User: The target is a SnoaL-like domain-containing protein: MTRPSTLAAAALLVAAAFAGNAGATSKDAASTDTCAEQPVPACNKRIVEAAFAQWQNGGSGIFETLLSPEVVWTIEGSGPSAGTLRGREVLVEAAVRPLSERLASPLRPVQQRIWADGEHVIVQWEGVATLRDGGSYRNRYAWIMRMADGKAVEVNAFLDLPAYDAVLQRGHRQLQRRASP

The starting minibinder is: NPDQRGWLELFTRLYKVVKRIRELEAGPNAQDPATQREIERLEGEAIRLALQIKAIVGDNPSVMERVERVLQ

Predicted complex (target, then binder):
């Protein structure tokens, strides 16, 4: 018999991701068809604008909406969180979930500017959240995304990594759950 | 130190190894001796990858929390 808790955790992650995408399925294939009558940069820009607007308005599943499952995500800079993550699931587990588990309010964009050139979209944005310990998290990001078929397939992400890492450090002990004997 | 950058590639491999273990455990041949031997080999690889990550980032508890979560 398998280890039920490990398998249950994996099933929950998959189900949540699919639930987030249910409302954006083939009906939104019109975004691809609509874009066929527009220059590629304008179409890609509109796709990213819509994704960020949904996120700003409380939506979940921004990574499912925006990213190819096979995305190559590079976190630029130095320190323990810098490096390349291959695959959307790996990105979520290594970089997204550790932050989101420390938040009392979800991270949301409060300002964004979006540019497109060729097949690339650049999003410069500021995000804010409240921490479970009562503090706050604020960061400024730039995501340089190469788009293919309406999804980001490569991303170079810039952010204040020390600020991100500080959040992960300050909440570590609180998230260990008292698995005491 | 700047060498901490390499752990994310090891983490990617670790995640995929553990995912493969879970697929084999959930599959129709989970009880076959050959499948059990492959699971054991993959478990050994997962442990070795986790130790390699620890060697790089051993004083960063949040990284090891992420590794531990994958293994659970």

Model: All structures and binding outcomes here are predictions, with no measurements behind them.

User: The first variant changes binder leucine 8 to methionine, threonine 12 to glutamine and isoleucine 47 to tyrosine. In helix 1, Leu8 touches target Gly83 and Leu85, and Thr12 touches target Val90; Ile47 in helix 2 has no steady contact. Does binding drop?

Model: No, predicted binding holds steady, so the edits are set aside. Met8 lies against target Ser81, Ala82 and Leu85. Gln12 keeps target Val90 and hydrogen-bonds to the backbone of Thr84 and Arg86, while binder Tyr47 stays uninvolved. The new bonds may only repay the cost of displacing water.

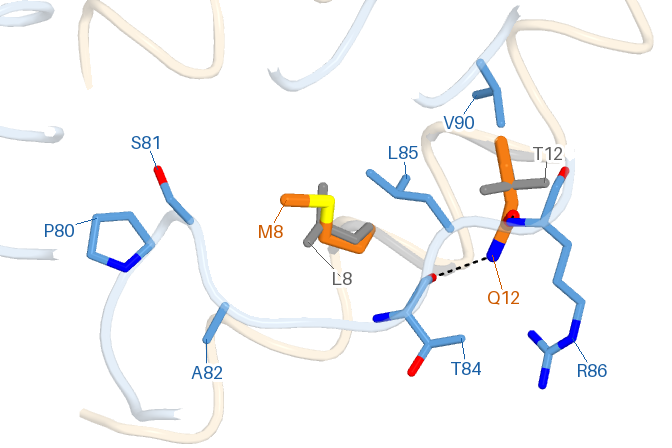
Leucine 8 to methionine and threonine 12 to glutamine, old side chains gray and new orange, with target residues including Leu85 and Val90 in blue. Only one of the repeated predictions is pictured each time, with dashes for its possible hydrogen bonds; the text counts only contacts that most of the models share.

User: Would glutamine 4 to serine, phenylalanine 11 to leucine and glutamate 65 to aspartate help or hurt? Gln4, in the opening loop, touches target Pro80, and Phe11 covers target Val90, Glu93 and Ala94. Glu65 in helix 3 bonds with target Arg102 and His172, close to Glu101.

Model: They hurt badly in the prediction. No reliable bound arrangement emerges. All three side chains shrink and may no longer reach their partners, but none can be blamed individually.

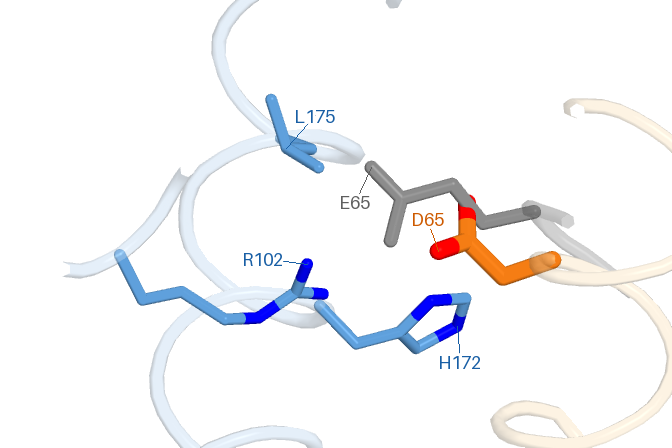
Glutamate 65 to aspartate, with target Arg102, His172 and Leu175.

User: Say what glutamine 4 to tryptophan and threonine 12 to glutamate do, at the contacts with target Pro80 and Val90.

Model: Nothing notable; the modelled interaction holds. Trp4 rests on target Gly79 and Pro80, and Glu12 adds a salt bridge to target Arg86 while keeping Val90. These additions may be too exposed to water to matter much.

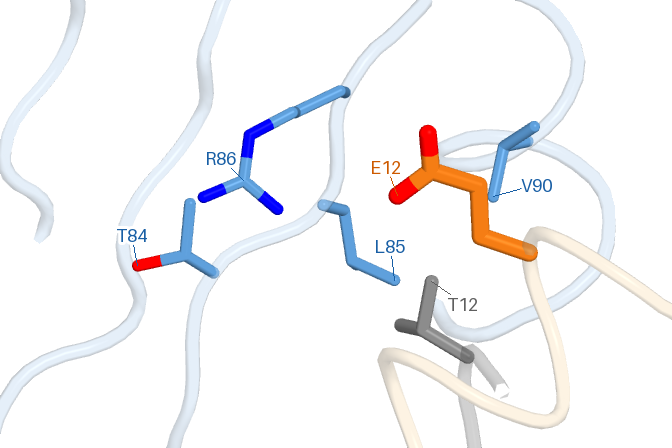
Threonine 12 to glutamate, with target Arg86 and Val90.

User: Binder Val63 in helix 3 only grazes target Pro80. Does valine 63 to isoleucine retain, exceed or fall short of the parent sequence's binding?

Model: It is predicted to retain it. Ile63 still just brushes that proline, so one extra methyl group apparently adds little.

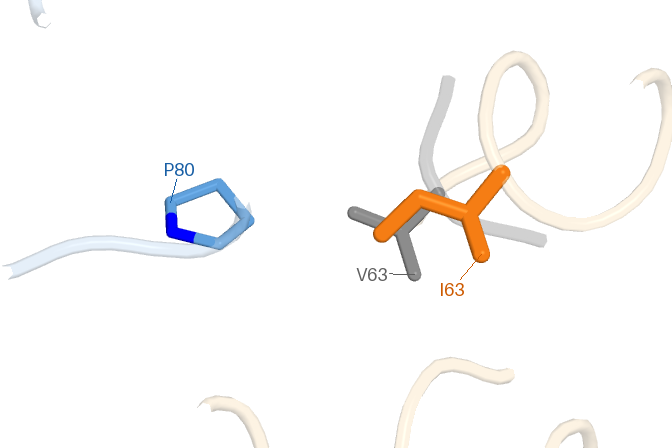
Valine 63 to isoleucine, with target Pro80.

User: Binder Arg5 hydrogen-bonds to the backbone of target Gly77, and Lys16 skims target Arg86. Is a variant with arginine 5 to lysine and lysine 16 to arginine tighter or looser?

Model: Neither; computed affinity is about the same. Lys5 loses its bond, while Arg16 gains one to the backbone of target Arg86. The two may cancel, or both may be minor.

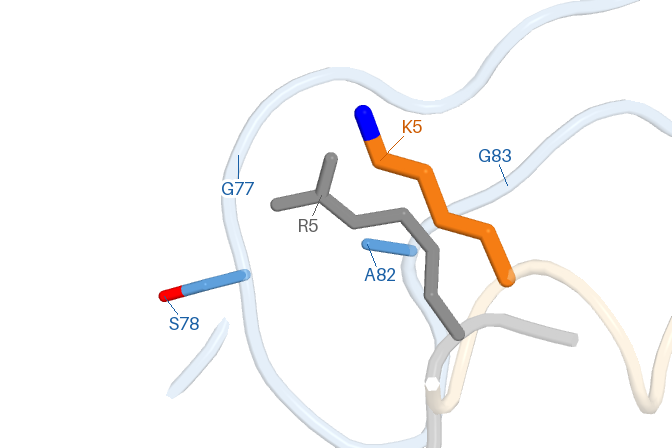
Arginine 5 to lysine, with target Gly77 and Ala82.

User: Take alanine 26 to tyrosine, glutamine 31 to leucine and glutamine 72 to leucine, in helix 1, a loop and the tail, all without steady target contacts. Would the binder hold on more firmly?

Model: No, less firmly, by prediction, and its placement becomes uncertain. The contacts do not explain this loss.

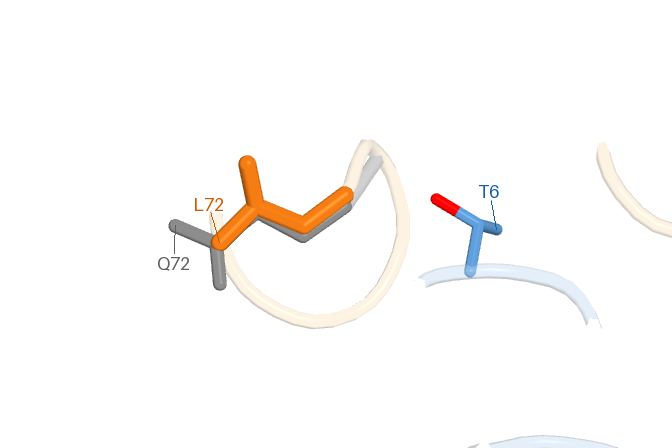
Glutamine 72 to leucine, with the variant laid onto the parent sequence's pose and target Thr6 drawn.

User: Judge glutamate 43 to proline with arginine 69 to methionine. Glu43 in helix 2 has no lasting target contact; Arg69 in helix 3 forms a salt bridge with target Glu101. Does binding drop?

Model: Yes, predicted binding drops, with no dependable docking. Methionine cannot keep the charge pair, and proline may disrupt helix 2. Either could be responsible.

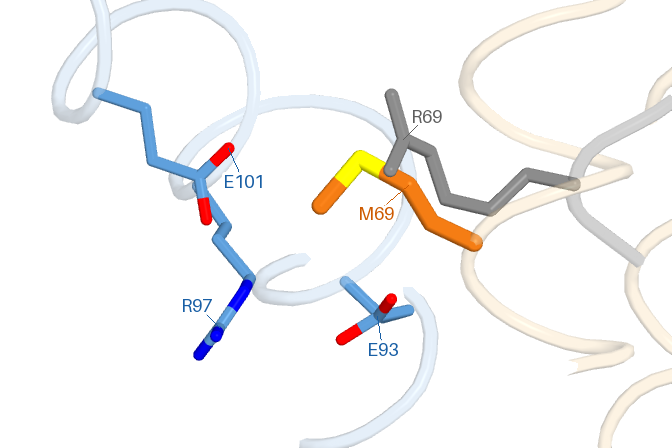
Arginine 69 to methionine, with target Glu93, Arg97 and Glu101.

User: Would threonine 12 to glutamate help or hurt alongside glutamine 31 to glutamate? Of the old residues, only Thr12 touches the target, at Val90.

Model: Neither, really, in the model, so the starting design remains the parent sequence. Glu12 pairs with target Arg86 and bonds to its backbone, while binder Phe11 loses target Val90. Again, engaging that arginine brings no evident gain.

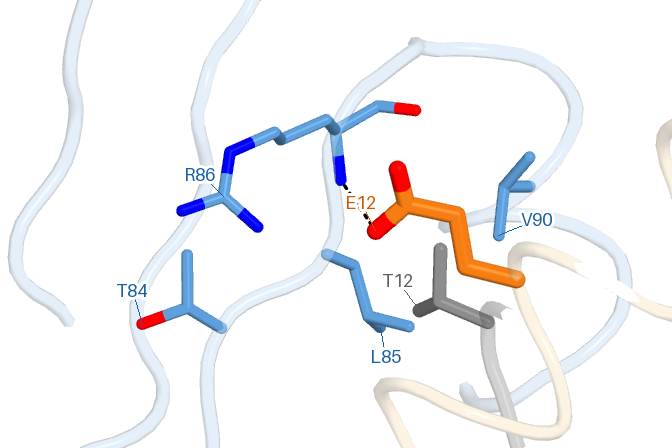
Threonine 12 to glutamate, with target Thr84, Leu85, Arg86 and Val90.

User: Say what leucine 8 to phenylalanine does together with valine 63 to isoleucine. Leu8 sits on target Gly83 and Leu85, and Val63 grazes target Pro80.

Model: They tighten the predicted interaction, and this variant becomes the parent sequence. Phe8 spreads across target Ile75 and Ser81 through Leu85, while Ile63 remains marginal. The binder shifts, and its Glu65 loses the bond to target His172. Since Ile63 alone is neutral, the ring probably supplies the gain by covering more of this loop and strand surface.

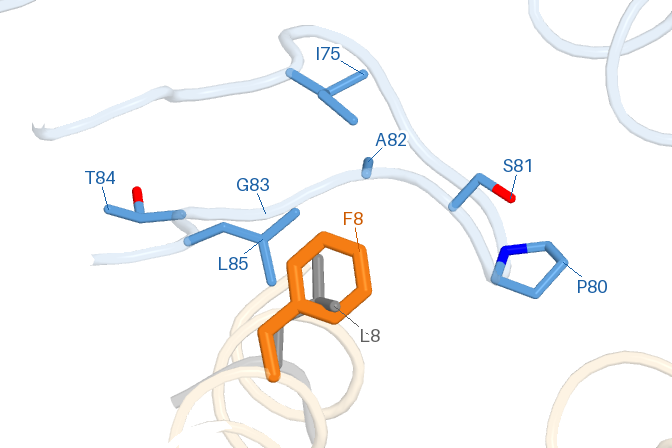
Leucine 8 to phenylalanine, with target Ile75 and Pro80 through Leu85.

User: On that same patch, does phenylalanine 8 to tyrosine retain, exceed or fall short of the new parent sequence's binding?

Model: It exceeds it in the prediction and is carried forward. Tyr8 hydrogen-bonds to the backbone of target Ser81 and trades Ile75 for Ala94. The binder moves again, taking its Glu65 away from the like charge of target Glu101. The hydroxyl plausibly anchors the ring while preserving its broad packing.

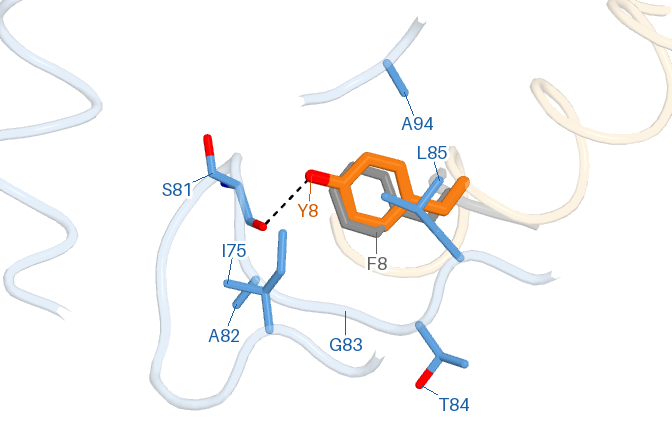
Phenylalanine 8 to tyrosine, with target Ile75, Ser81, Leu85 and Ala94.

User: Binder Ile21 in helix 1 and Gln72 at the tail lack steady target contacts. Is a variant with isoleucine 21 to valine and glutamine 72 to glutamate tighter or looser?

Model: Neither; expected affinity roughly matches the parent sequence, which stays. The binder repositions, but neither new residue engages the target.

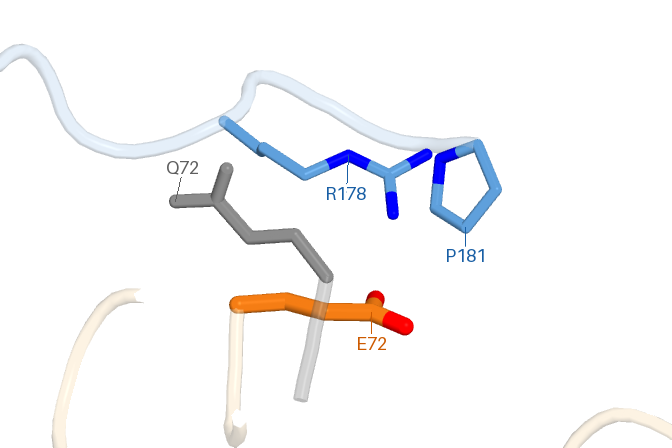
Glutamine 72 to glutamate, with target Arg178 and Pro181.

User: Suppose those two edits come with leucine 10 to proline, at another helix 1 position without steady target contact. Would the binder hold on more firmly?

Model: Yes, more firmly, as modelled, and all three edits enter the parent sequence. None makes a steady contact, but the binder shifts and its Arg5 regains the backbone bond to target Gly77. Comparison with the previous variant points to Pro10, at least in this combination. Proline may reshape the start of helix 1 and so reposition the opening loop.

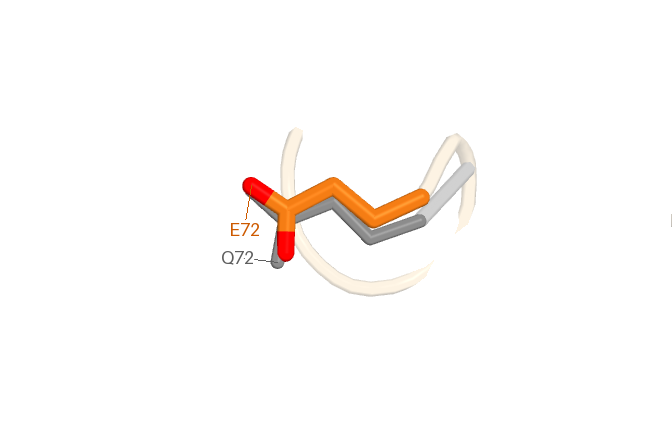
Glutamine 72 to glutamate, with no target residue near enough to draw.

User: Judge arginine 5 to asparagine, threonine 12 to tyrosine and proline 61 to serine. Arg5 now contacts target Gly77, Gly79 and Ala82, Thr12 meets target Val90, and Pro61 in helix 3 rests on target His172. Does binding drop?

Model: Yes, predicted binding drops sharply. In a shifted complex, Asn5 has no steady partner, although Tyr12 touches target Arg86 and Val90, and Ser61 hydrogen-bonds to target His172. Binder Glu9 also pairs with target Arg86. Losing arginine's reach to the loop may outweigh these gains, but the edits are not separated.

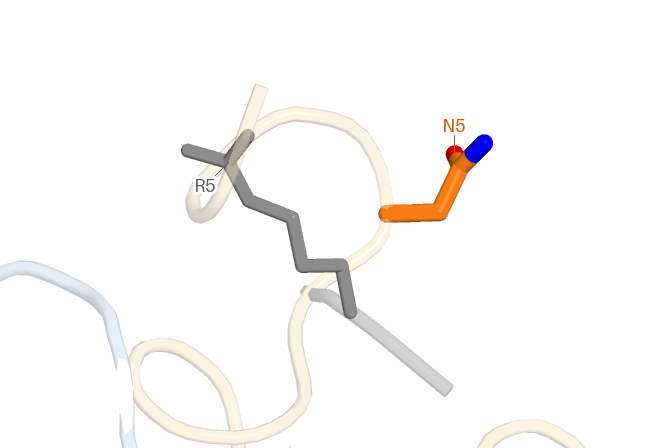
Arginine 5 to asparagine, with the old binder laid onto the new pose and no target residue near enough to draw.

User: Would aspartate 3 to proline and tyrosine 15 to isoleucine help or hurt? Asp3 hydrogen-bonds to the backbone of target Gly79. Tyr15 in helix 1 bonds to target Glu89 and lies against Val90 and Glu93.

Model: They are predicted to hurt greatly. Pro3 makes no steady contact, and Ile15 keeps target Val90 and Glu93 but loses Glu89. As the binder shifts, its Gln4 and Arg5 lose contacts too. Both edits remove hydrogen-bonding groups, so either could unseat it.

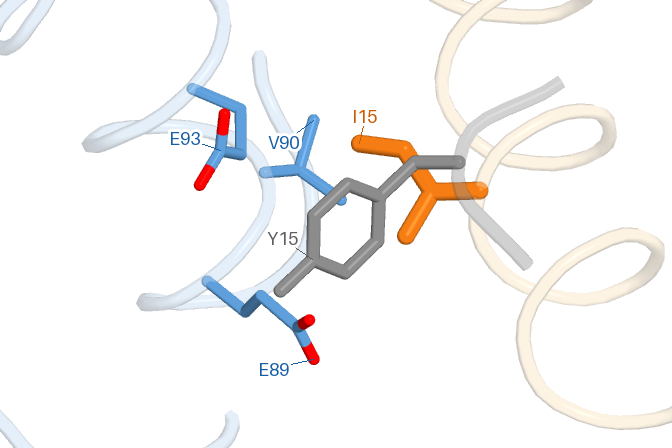
Tyrosine 15 to isoleucine, with target Glu89, Val90 and Glu93.

User: Say what serine 62 to leucine and isoleucine 63 to tyrosine do in helix 3. Ser62 bonds to the backbone of target Leu168, and Ile63 brushes target Pro80.

Model: They loosen the computed interaction severely. Leu62 touches target Leu168 and Gln169 without that bond, and Tyr63 presses on target Pro80. The binder moves, losing the Gln4 contact and Arg5 bond, and its Arg69 approaches the like charge of target Arg102. The added bulk may lever it out of place.

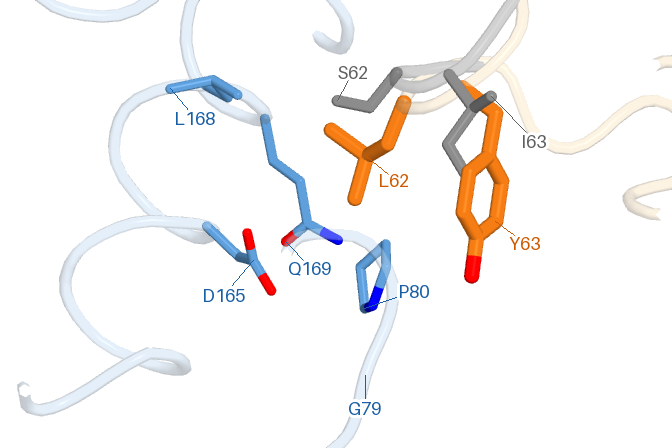
Serine 62 to leucine and isoleucine 63 to tyrosine, the old binder laid onto the new pose, with target Pro80, Leu168 and Gln169.

User: Which design is best overall?

Model: The one combining leucine 8 to tyrosine, leucine 10 to proline, isoleucine 21 to valine, valine 63 to isoleucine and glutamine 72 to glutamate. It is predicted to bind far better than the start, with a confidently modelled interface.

Its sequence is: NPDQRGWYEPFTRLYKVVKRVRELEAGPNAQDPATQREIERLEGEAIRLALQIKAIVGDNPSIMERVERVLE

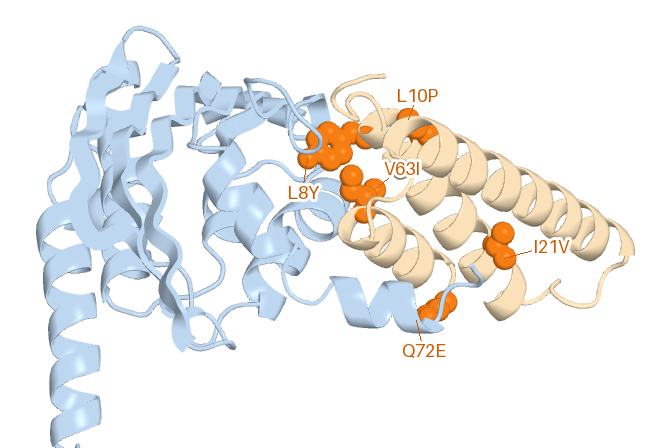
The final complex, target pale blue and binder pale orange, with side chains that differ from the start as orange spheres.

User: What does this target want from a binder?

Model: The predictions most clearly favor an aromatic ring at binder position 8, preferably tyrosine, covering target Ser81 through Leu85 and bonding to the backbone. They also favor binder Pro10, apparently indirectly, with Asp3 and Arg5 bonding to the target loop at Gly79 and Gly77.

Combined edits suggest, less certainly, keeping aromatic binder Phe11 and Tyr15 against the target helix from Glu89 to Ala94, and small, polar Ser62 beside target Leu168. The same goes for binder Glu65 and Arg69, whose charges complement target Arg102 and Glu101.

Extra polar contacts to target Arg86 bring no predicted benefit. The predictions favor preserving the binder's existing hydrogen bonds to the target loop, and avoiding shortened anchoring side chains or combined bulk at positions 62 and 63.